Nanobody variants against a phage protein

Target, a phage protein: MTVRYYWGKPKDIIRWYLRGTLYLSAQSRQSYIEKTGADPGNLPRLLKLLDNLDELFDSVDTDSIAVLCLRYVELLSIAETTKRTGLLAYQITAKTGKVMKKAKEIIAKA

Starting nanobody, numbered sequentially along its chain: EVQLVESGGGLVKPGGSLRLSCAASGFYPRFLSMAWFRQAPGKEREFVSAIDSKGSTKYVDSVKGRFTISRDNAKNSLYLQMNSLRAEDTAVYYCAAGHYFRGDEDDVDYWGQGTLVTVSS

Folding the sequences together gives this model.
């Protein structure tokens, strides 16, 4: 039995990452382990995922991060994002496409 | 959900200083831009300063050189150091967060409740 996407849909994981939800989940699991001695999830696997995503996003410029959040956290269309930012559609695609591809690859392999 | 709680407001004489704080809760705003806005009595709310996720800052011209915005990711907090305060700085100061700021309050996704700053002799 092979699980193609251990973490679930990559877009959902990217959204949770960009909101900081995965980091809060890691903190909660760490507290649980400290109190109980048990790790019913796989905290080391989650921490490795976070390290890899952090490395990717540390290399990304702030305008691209902002556009990614509008597109993938707030779920604005490209048209809505152009209105919100003043950027052209091709600029939005250029700022997001490569980063999203890399993020999805990281999540799929983790 | 994100909640923003301001503190540090008060009464100060012209030329004095105050430091405002904003504690964020509900998640880490690591990838959010954060900002301060203010609203003087009888006026529209106006942009004061913003700081993006990588620490780049913006200021309205009237506060440049006097106010310093900063953030502390470890404490999940936003600060505004206000020096050389003037009577026209009297306002309710609001902490704000959003994904992309051009200095318009329509860019704000989350607002705090405000903290009053009064600069008076």
């Amino acid at each position: 039995m092979t699980v193609r996407y251990y973490w679930g849909k990559p877009k959902d994981i990217i959204r949770w990452y960009l909101r900081g939800t995965l980091y809060l989940s890691a903190q909660s699991r760490q507290s649980y382990i400290e109190k109980t001695g048990a790790d019913p999830g796989n905290l080391p696997r989650l921490l490795k995922l976070l390290d890899n995503l952090d490395e990717l996003f540390d290399s990304v410029d702030t305008d691209s991060i902002a556009v990614l959040c509008l597109r993938y956290v707030e779920l604005l269309s490209i048209a809505e994002t152009t209105k919100r930012t003043g950027l052209l559609a091709y600029q939005i695609t250029a700022k997001t496409g490569k980063v999203m591809k890399k993020a999805k690859e990281i999540i799929a392999k983790a | 959900e994100v909640q923003l709680v301001e503190s540090g407001g008060g009464l100060v004489k012209p030329g004095g200083s105050l430091r405002l704080s904003c504690a964020a809760s509900g998640f880490y705003p690591r990838f959010l831009s954060m900002a301060w806005f203010r609203q003087a009595p009888g006026k529209e709310r106006e942009f004061v300063s913003a700081i993006d996720s990588k620490g780049s800052t913006k200021y309205v011209d009237s506060v440049k050189g006097r106010f310093t915005i900063s953030r502390d990711n470890a404490k999940n907090s936003l600060y505004l150091q206000m020096n050389s305060l003037r009577a026209e700085d009297t306002a309710v100061y609001y902490c704000a967060a959003g994904h992309y700021f051009r200095g318009d309050e329509d860019d704000v996704d989350y607002w705090g409740q405000g903290t009053l700053v009064t600069v008076s002799s």

Every structure, gain, loss and unchanged result described here is a computed estimate, not a measurement.

1. The first step pairs K54→A in the binder's CDR2 with H99→K in CDR3. K54 hydrogen-bonds to the target backbone at D58 and V60, while H99 lies against target C69, L70 and E74 and hydrogen-bonds to E74. The pair is predicted to be very harmful, and the starting design remains the running best. No reliable bound structure emerges, so the contacts cannot show which substitution is responsible.

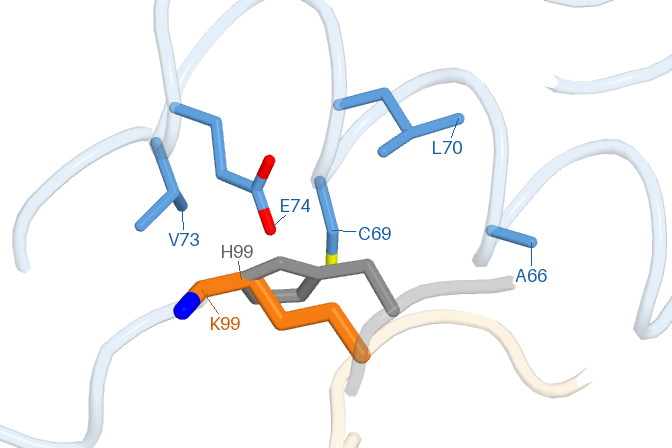
H99→K beside target C69, L70 and E74, with the old side chain gray, the new one orange and target residues blue. These views use one predicted model apiece and draw its polar contacts as dashes; only those that persist from model to model count as bonds in the text.

2. G98→S adds a small polar side chain at a CDR3 position with no consistent target contact. This is expected to help, and S98 enters the running best. The serine hydrogen-bonds to target R84. Nearby, the backbone of binder Y100 gains a hydrogen bond to R84, and binder Y110 gains one to target E74. Replacing a flexible glycine may steady the loop as well as give the arginine a partner.

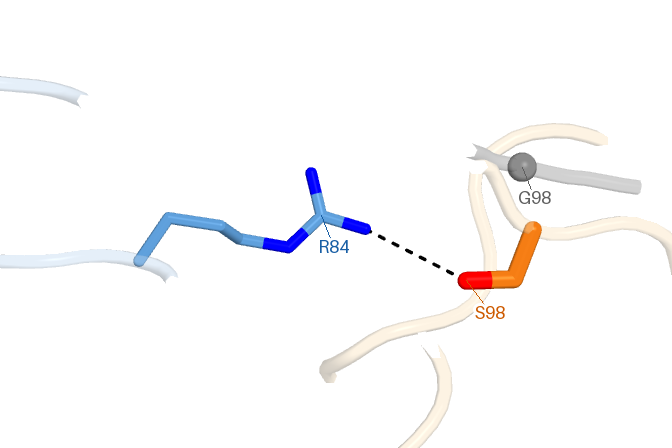
G98→S shown with target R84.

3. Y28→L in CDR1 comes with D109→Y in CDR3. Y28 rests on target G20 and shares a backbone hydrogen bond with target R19, while D109 forms a salt bridge with target R84. Together the substitutions are expected to hurt, and neither is kept. L28 finds no steady contact, although binder F27 now meets target G20 and L24. Y109 lies against target E74 and binder D107 takes up the salt bridge, but the hydrogen bonds that Y100 and Y110 gained in step 2 disappear. Both loops seem to settle differently in this combination.

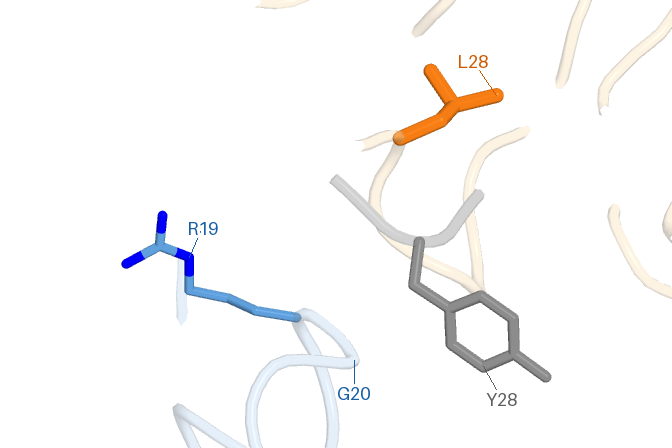
Y28→L near target R19 and G20.

4. This step combines Y28→H, at the contact with target R19 and G20, and S98→N, at the hydrogen bond to target R84. The combination is predicted to be severely harmful and is dropped. No dependable pose is obtained. Asparagine may be too large for the serine's niche, or histidine may suit the CDR1 contact poorly, but the effects cannot be separated.

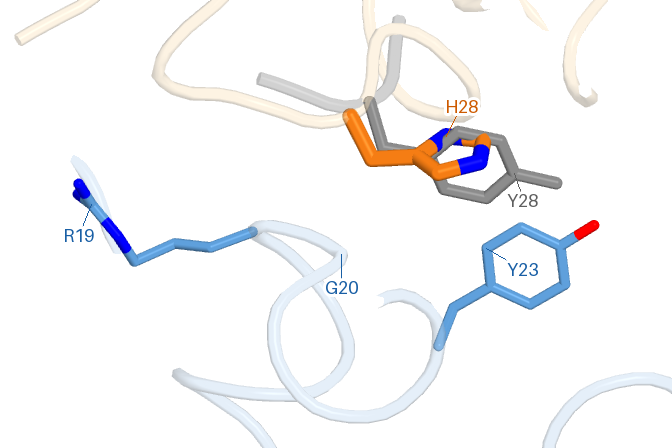
Y28→H with target R19, G20 and Y23.

5. R30→Y replaces a CDR1 arginine that hydrogen-bonds to target Y17 and forms salt bridges with target D54 and D58. The substitution is predicted to be harmful, so R30 stays. The tyrosine makes no lasting contact, and binder D52 slips away from target T62. This acidic patch of helix probably calls for a positive charge, which a neutral ring cannot supply.

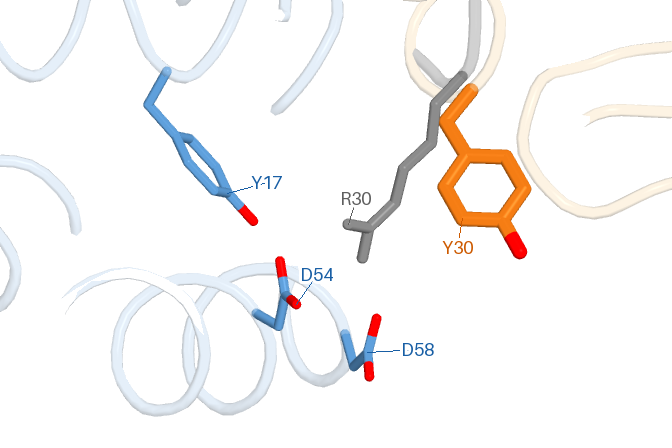
R30→Y and target Y17, D54 and D58.

6. S53→G in CDR2 is joined by R102→N in CDR3. S53 only grazes target T62 and I65, and R102 hydrogen-bonds to the backbone of target R84. These changes are expected to hurt badly and are discarded. The nanobody can no longer be placed with confidence. A looser CDR2 and the shorter reach of asparagine are both possible causes, with no contacts to decide between them.

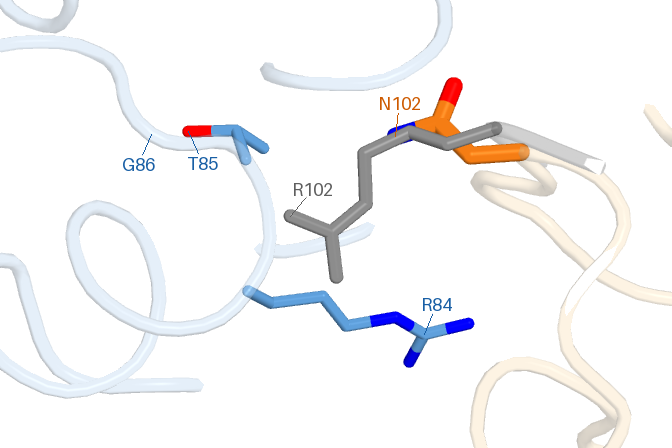
R102→N alongside target R84, T85 and G86.

7. F31→Y is made together with R102→G. In CDR1, F31 nestles among target Y17, L18, F57 and I65, while R102 bonds to the target backbone at R84. The pair is predicted to be highly harmful, and the running best stands. The bound arrangement becomes uncertain. Burying a hydroxyl in a hydrophobic pocket could be costly, but this step also shares the loss of R102 with step 6, so either change may be responsible.

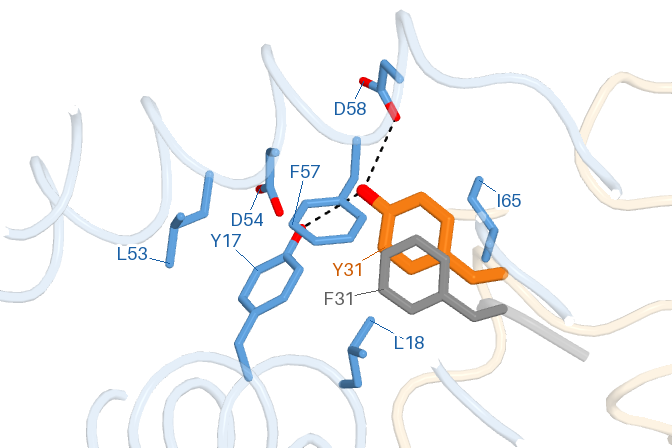
F31→Y among target Y17, L18, F57 and I65.

8. Y100→G and Y110→R both alter CDR3. Y100 leans on target A66 and T85 and hydrogen-bonds with R84 and T85, while Y110 hydrogen-bonds to target E74. The step is expected to hurt and is not carried forward. R110 forms a salt bridge with E74, but G100 merely brushes A66 and R84. Binder R102 and D107 gain contacts, whereas D52 and K54 lose theirs and D109 sits near the like charge of target E74. The new ion pairing apparently cannot make up for the missing rings and the accompanying shifts.

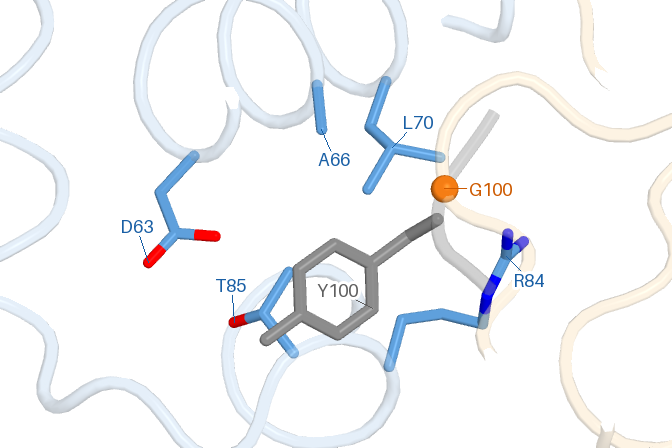
Y100→G with target A66, L70, R84 and T85.

9. Y28→L is now paired with its CDR1 neighbour P29→I. Y28 touches target R19 and G20, and P29 has no regular contact. The pair is predicted to be helpful, and both substitutions join the running best. L28 keeps the backbone hydrogen bond to R19 and fits against target G20, Y23 and L24, although binder D52 loses touch with target T62. I29 itself stays off the target. Since leucine made no steady contact beside proline in step 3, removing the proline's constraint may let the loop present it properly.

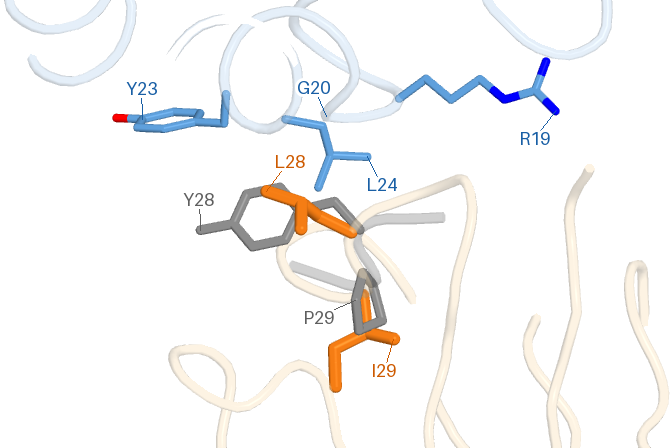
Y28→L and P29→I beside target R19, G20, Y23 and L24.

10. G26→L enlarges a CDR1 residue that only skims target R19, T21 and L24. The change is predicted to be harmless but no real gain, so the running best keeps glycine. Leucine likewise makes only glancing contact with R19 and L24. The position probably lies at the rim of the interface, where there is room for bulk but little surface to bury.

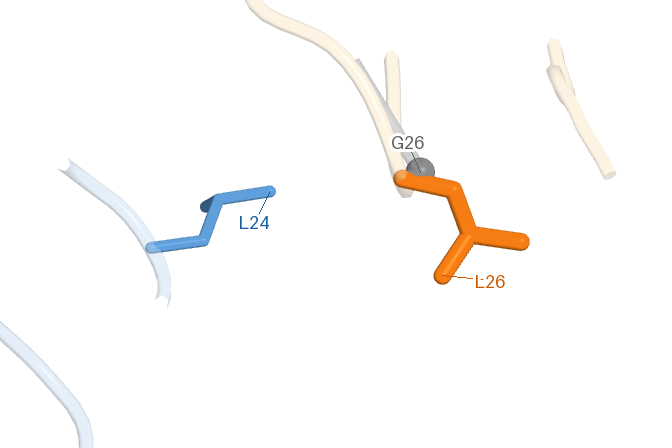
G26→L next to target L24.

11. D109→Y is made alone, removing the aspartate that pairs with target R84. It is expected to help, and Y109 is retained. The ring lies against target E74, and binder D107 takes over the salt bridge to R84. Binder Y100 shifts from target A66 to L70, which binder H99 leaves; K54 meets target T62, and Y110 loses its bond to E74. A neutral ring plausibly suits the surroundings of E74 better than another acid does. This design differs from that of step 3 only by P29→I, so isoleucine contributes here despite making no steady contact.

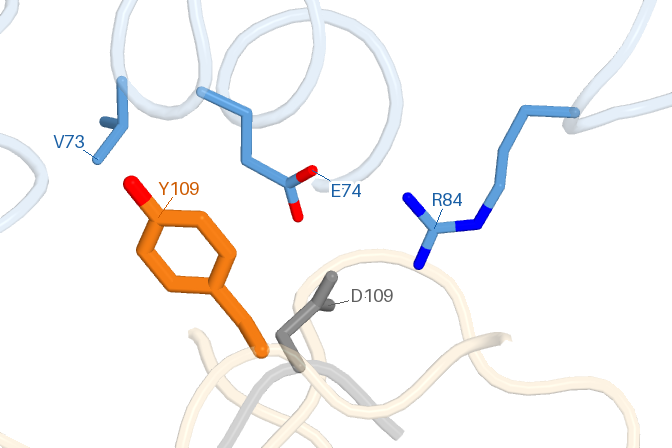
D109→Y with target V73, E74 and R84.

12. Y100→S and Y109→N exchange CDR3 rings for small polar groups. Y100 sits against target L70 and T85, with its backbone bonded to target R84, and Y109 covers target E74. The exchange is predicted to be very harmful, and both tyrosines stay. S100 keeps the backbone bond and the L70 contact but loses T85, while N109 hydrogen-bonds to E74. Farther off, binder L28 parts from target L24. The polar contacts seem a poor replacement for broad aromatic surfaces, though each position's share is unknown.

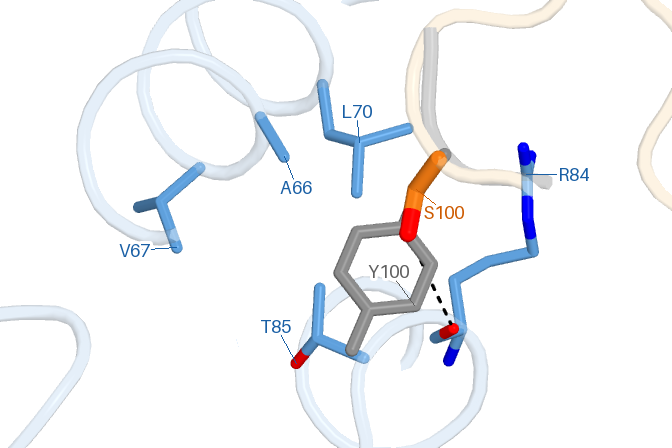
Y100→S near target L70, R84 and T85.

13. Y100→H accompanies D107→F, also in CDR3. Y100 contacts target L70, R84 and T85, and D107 holds R84 through a salt bridge and a backbone hydrogen bond. The step is expected to hurt greatly and is set aside. It yields no trustworthy complex. Phenylalanine cannot balance the arginine's charge and histidine offers less surface than tyrosine, so both may contribute.

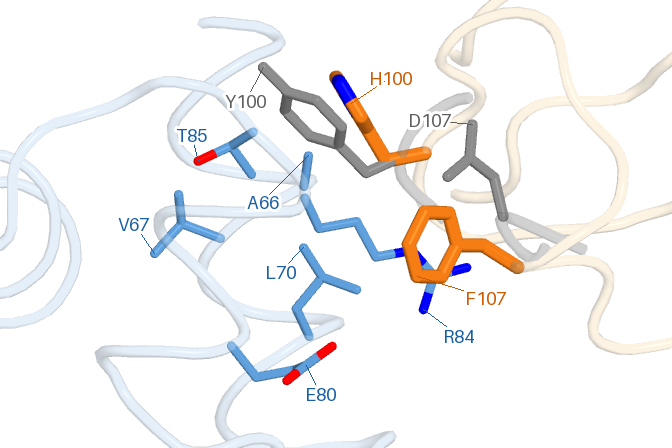
Y100→H and D107→F with target L70, E80, R84 and T85.

14. L28→Q puts an amide in place of the leucine that fits against target G20, Y23 and L24 and bonds through its backbone to R19. This is predicted to be strongly harmful, and L28 is kept. Glutamine preserves the R19 and G20 contacts but loses Y23 and L24. Elsewhere, binder H99 leaves target V73, while binder K54 and Y100 regain earlier contacts. The likely cause is that a polar side chain matches the hydrophobic surface of Y23 and L24 poorly.

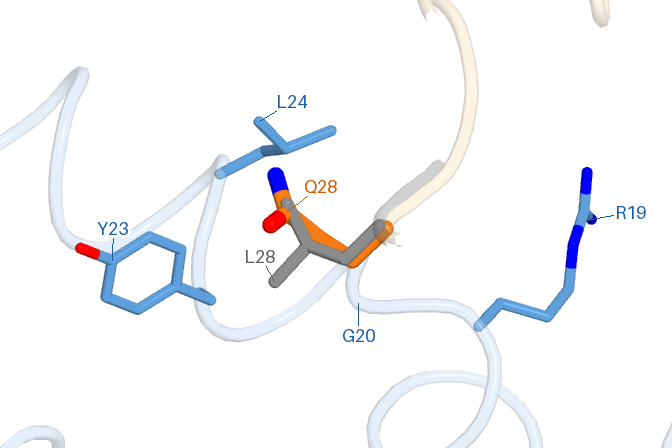
L28→Q beside target R19, G20, Y23 and L24.

15. L28→Y restores the starting residue at the same contact with target R19, G20, Y23 and L24. The reversal is expected to hurt, leaving the running best unchanged. Tyrosine holds R19 and G20 but, like glutamine, misses Y23 and L24. Leucine therefore matters in its own right when I29 is present, probably because its compact, branched shape fits where a flat ring does not.

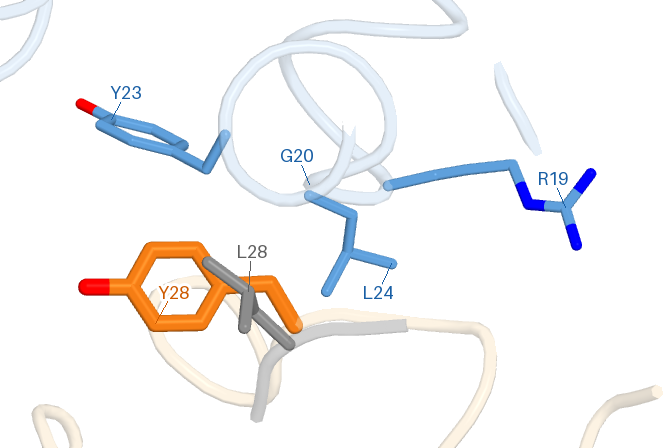
L28→Y shown with target R19, G20, Y23 and L24.

16. H99→Q replaces the CDR3 histidine that lies along target C69, V73 and E74 and hydrogen-bonds to E74. The substitution is predicted to be very harmful and is not adopted. Glutamine touches the same residues, and target L70 as well, but the hydrogen bond is gone. The rigid imidazole may aim a donor at E74 more precisely than a flexible chain can, which would also fit the result with lysine in step 1.

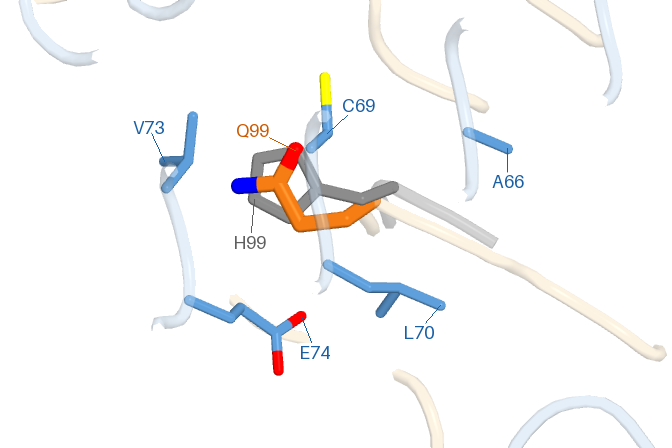
H99→Q among target C69, L70, V73 and E74.

The best design overall comes from step 11. It carries Y28→L, P29→I, G98→S and D109→Y, which together are predicted to be very helpful relative to the start.

Final nanobody: EVQLVESGGGLVKPGGSLRLSCAASGFLIRFLSMAWFRQAPGKEREFVSAIDSKGSTKYVDSVKGRFTISRDNAKNSLYLQMNSLRAEDTAVYYCAASHYFRGDEDDVYYWGQGTLVTVSS

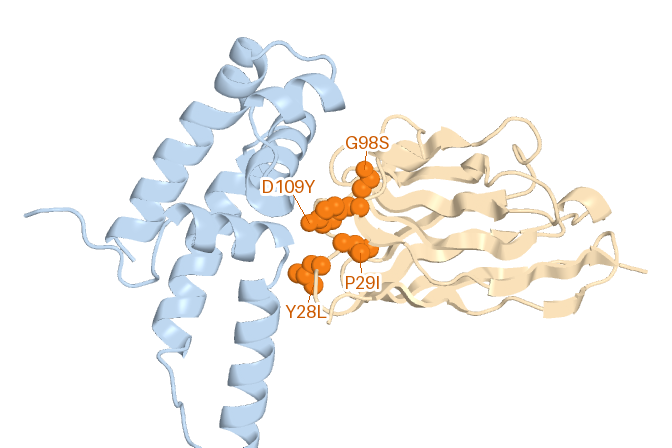
The whole final complex, with the target pale blue, the binder pale orange and the side chains that differ from the start as orange spheres.

The predictions favor a binder that engages this target mainly through CDR1 and CDR3. In CDR1 they favor leucine at 28 against target Y23 and L24, supported by isoleucine rather than proline at 29. Arginine at 30 meets the acidic target residues D54 and D58, and phenylalanine at 31 occupies the hydrophobic patch of target Y17, L18 and I65. In CDR3 they favor serine at 98 and aspartate at 107 as partners for target R84, histidine at 99 and tyrosine at 109 against target E74, and tyrosine at 100 across target L70 and T85.

Single substitutions argue against glutamine or tyrosine at binder position 28, tyrosine at 30 and glutamine at 99, while leucine at 26 brings no predicted gain. Replacing binder F31, Y100, R102 or D107 also looks unfavorable, although that evidence comes only from paired substitutions.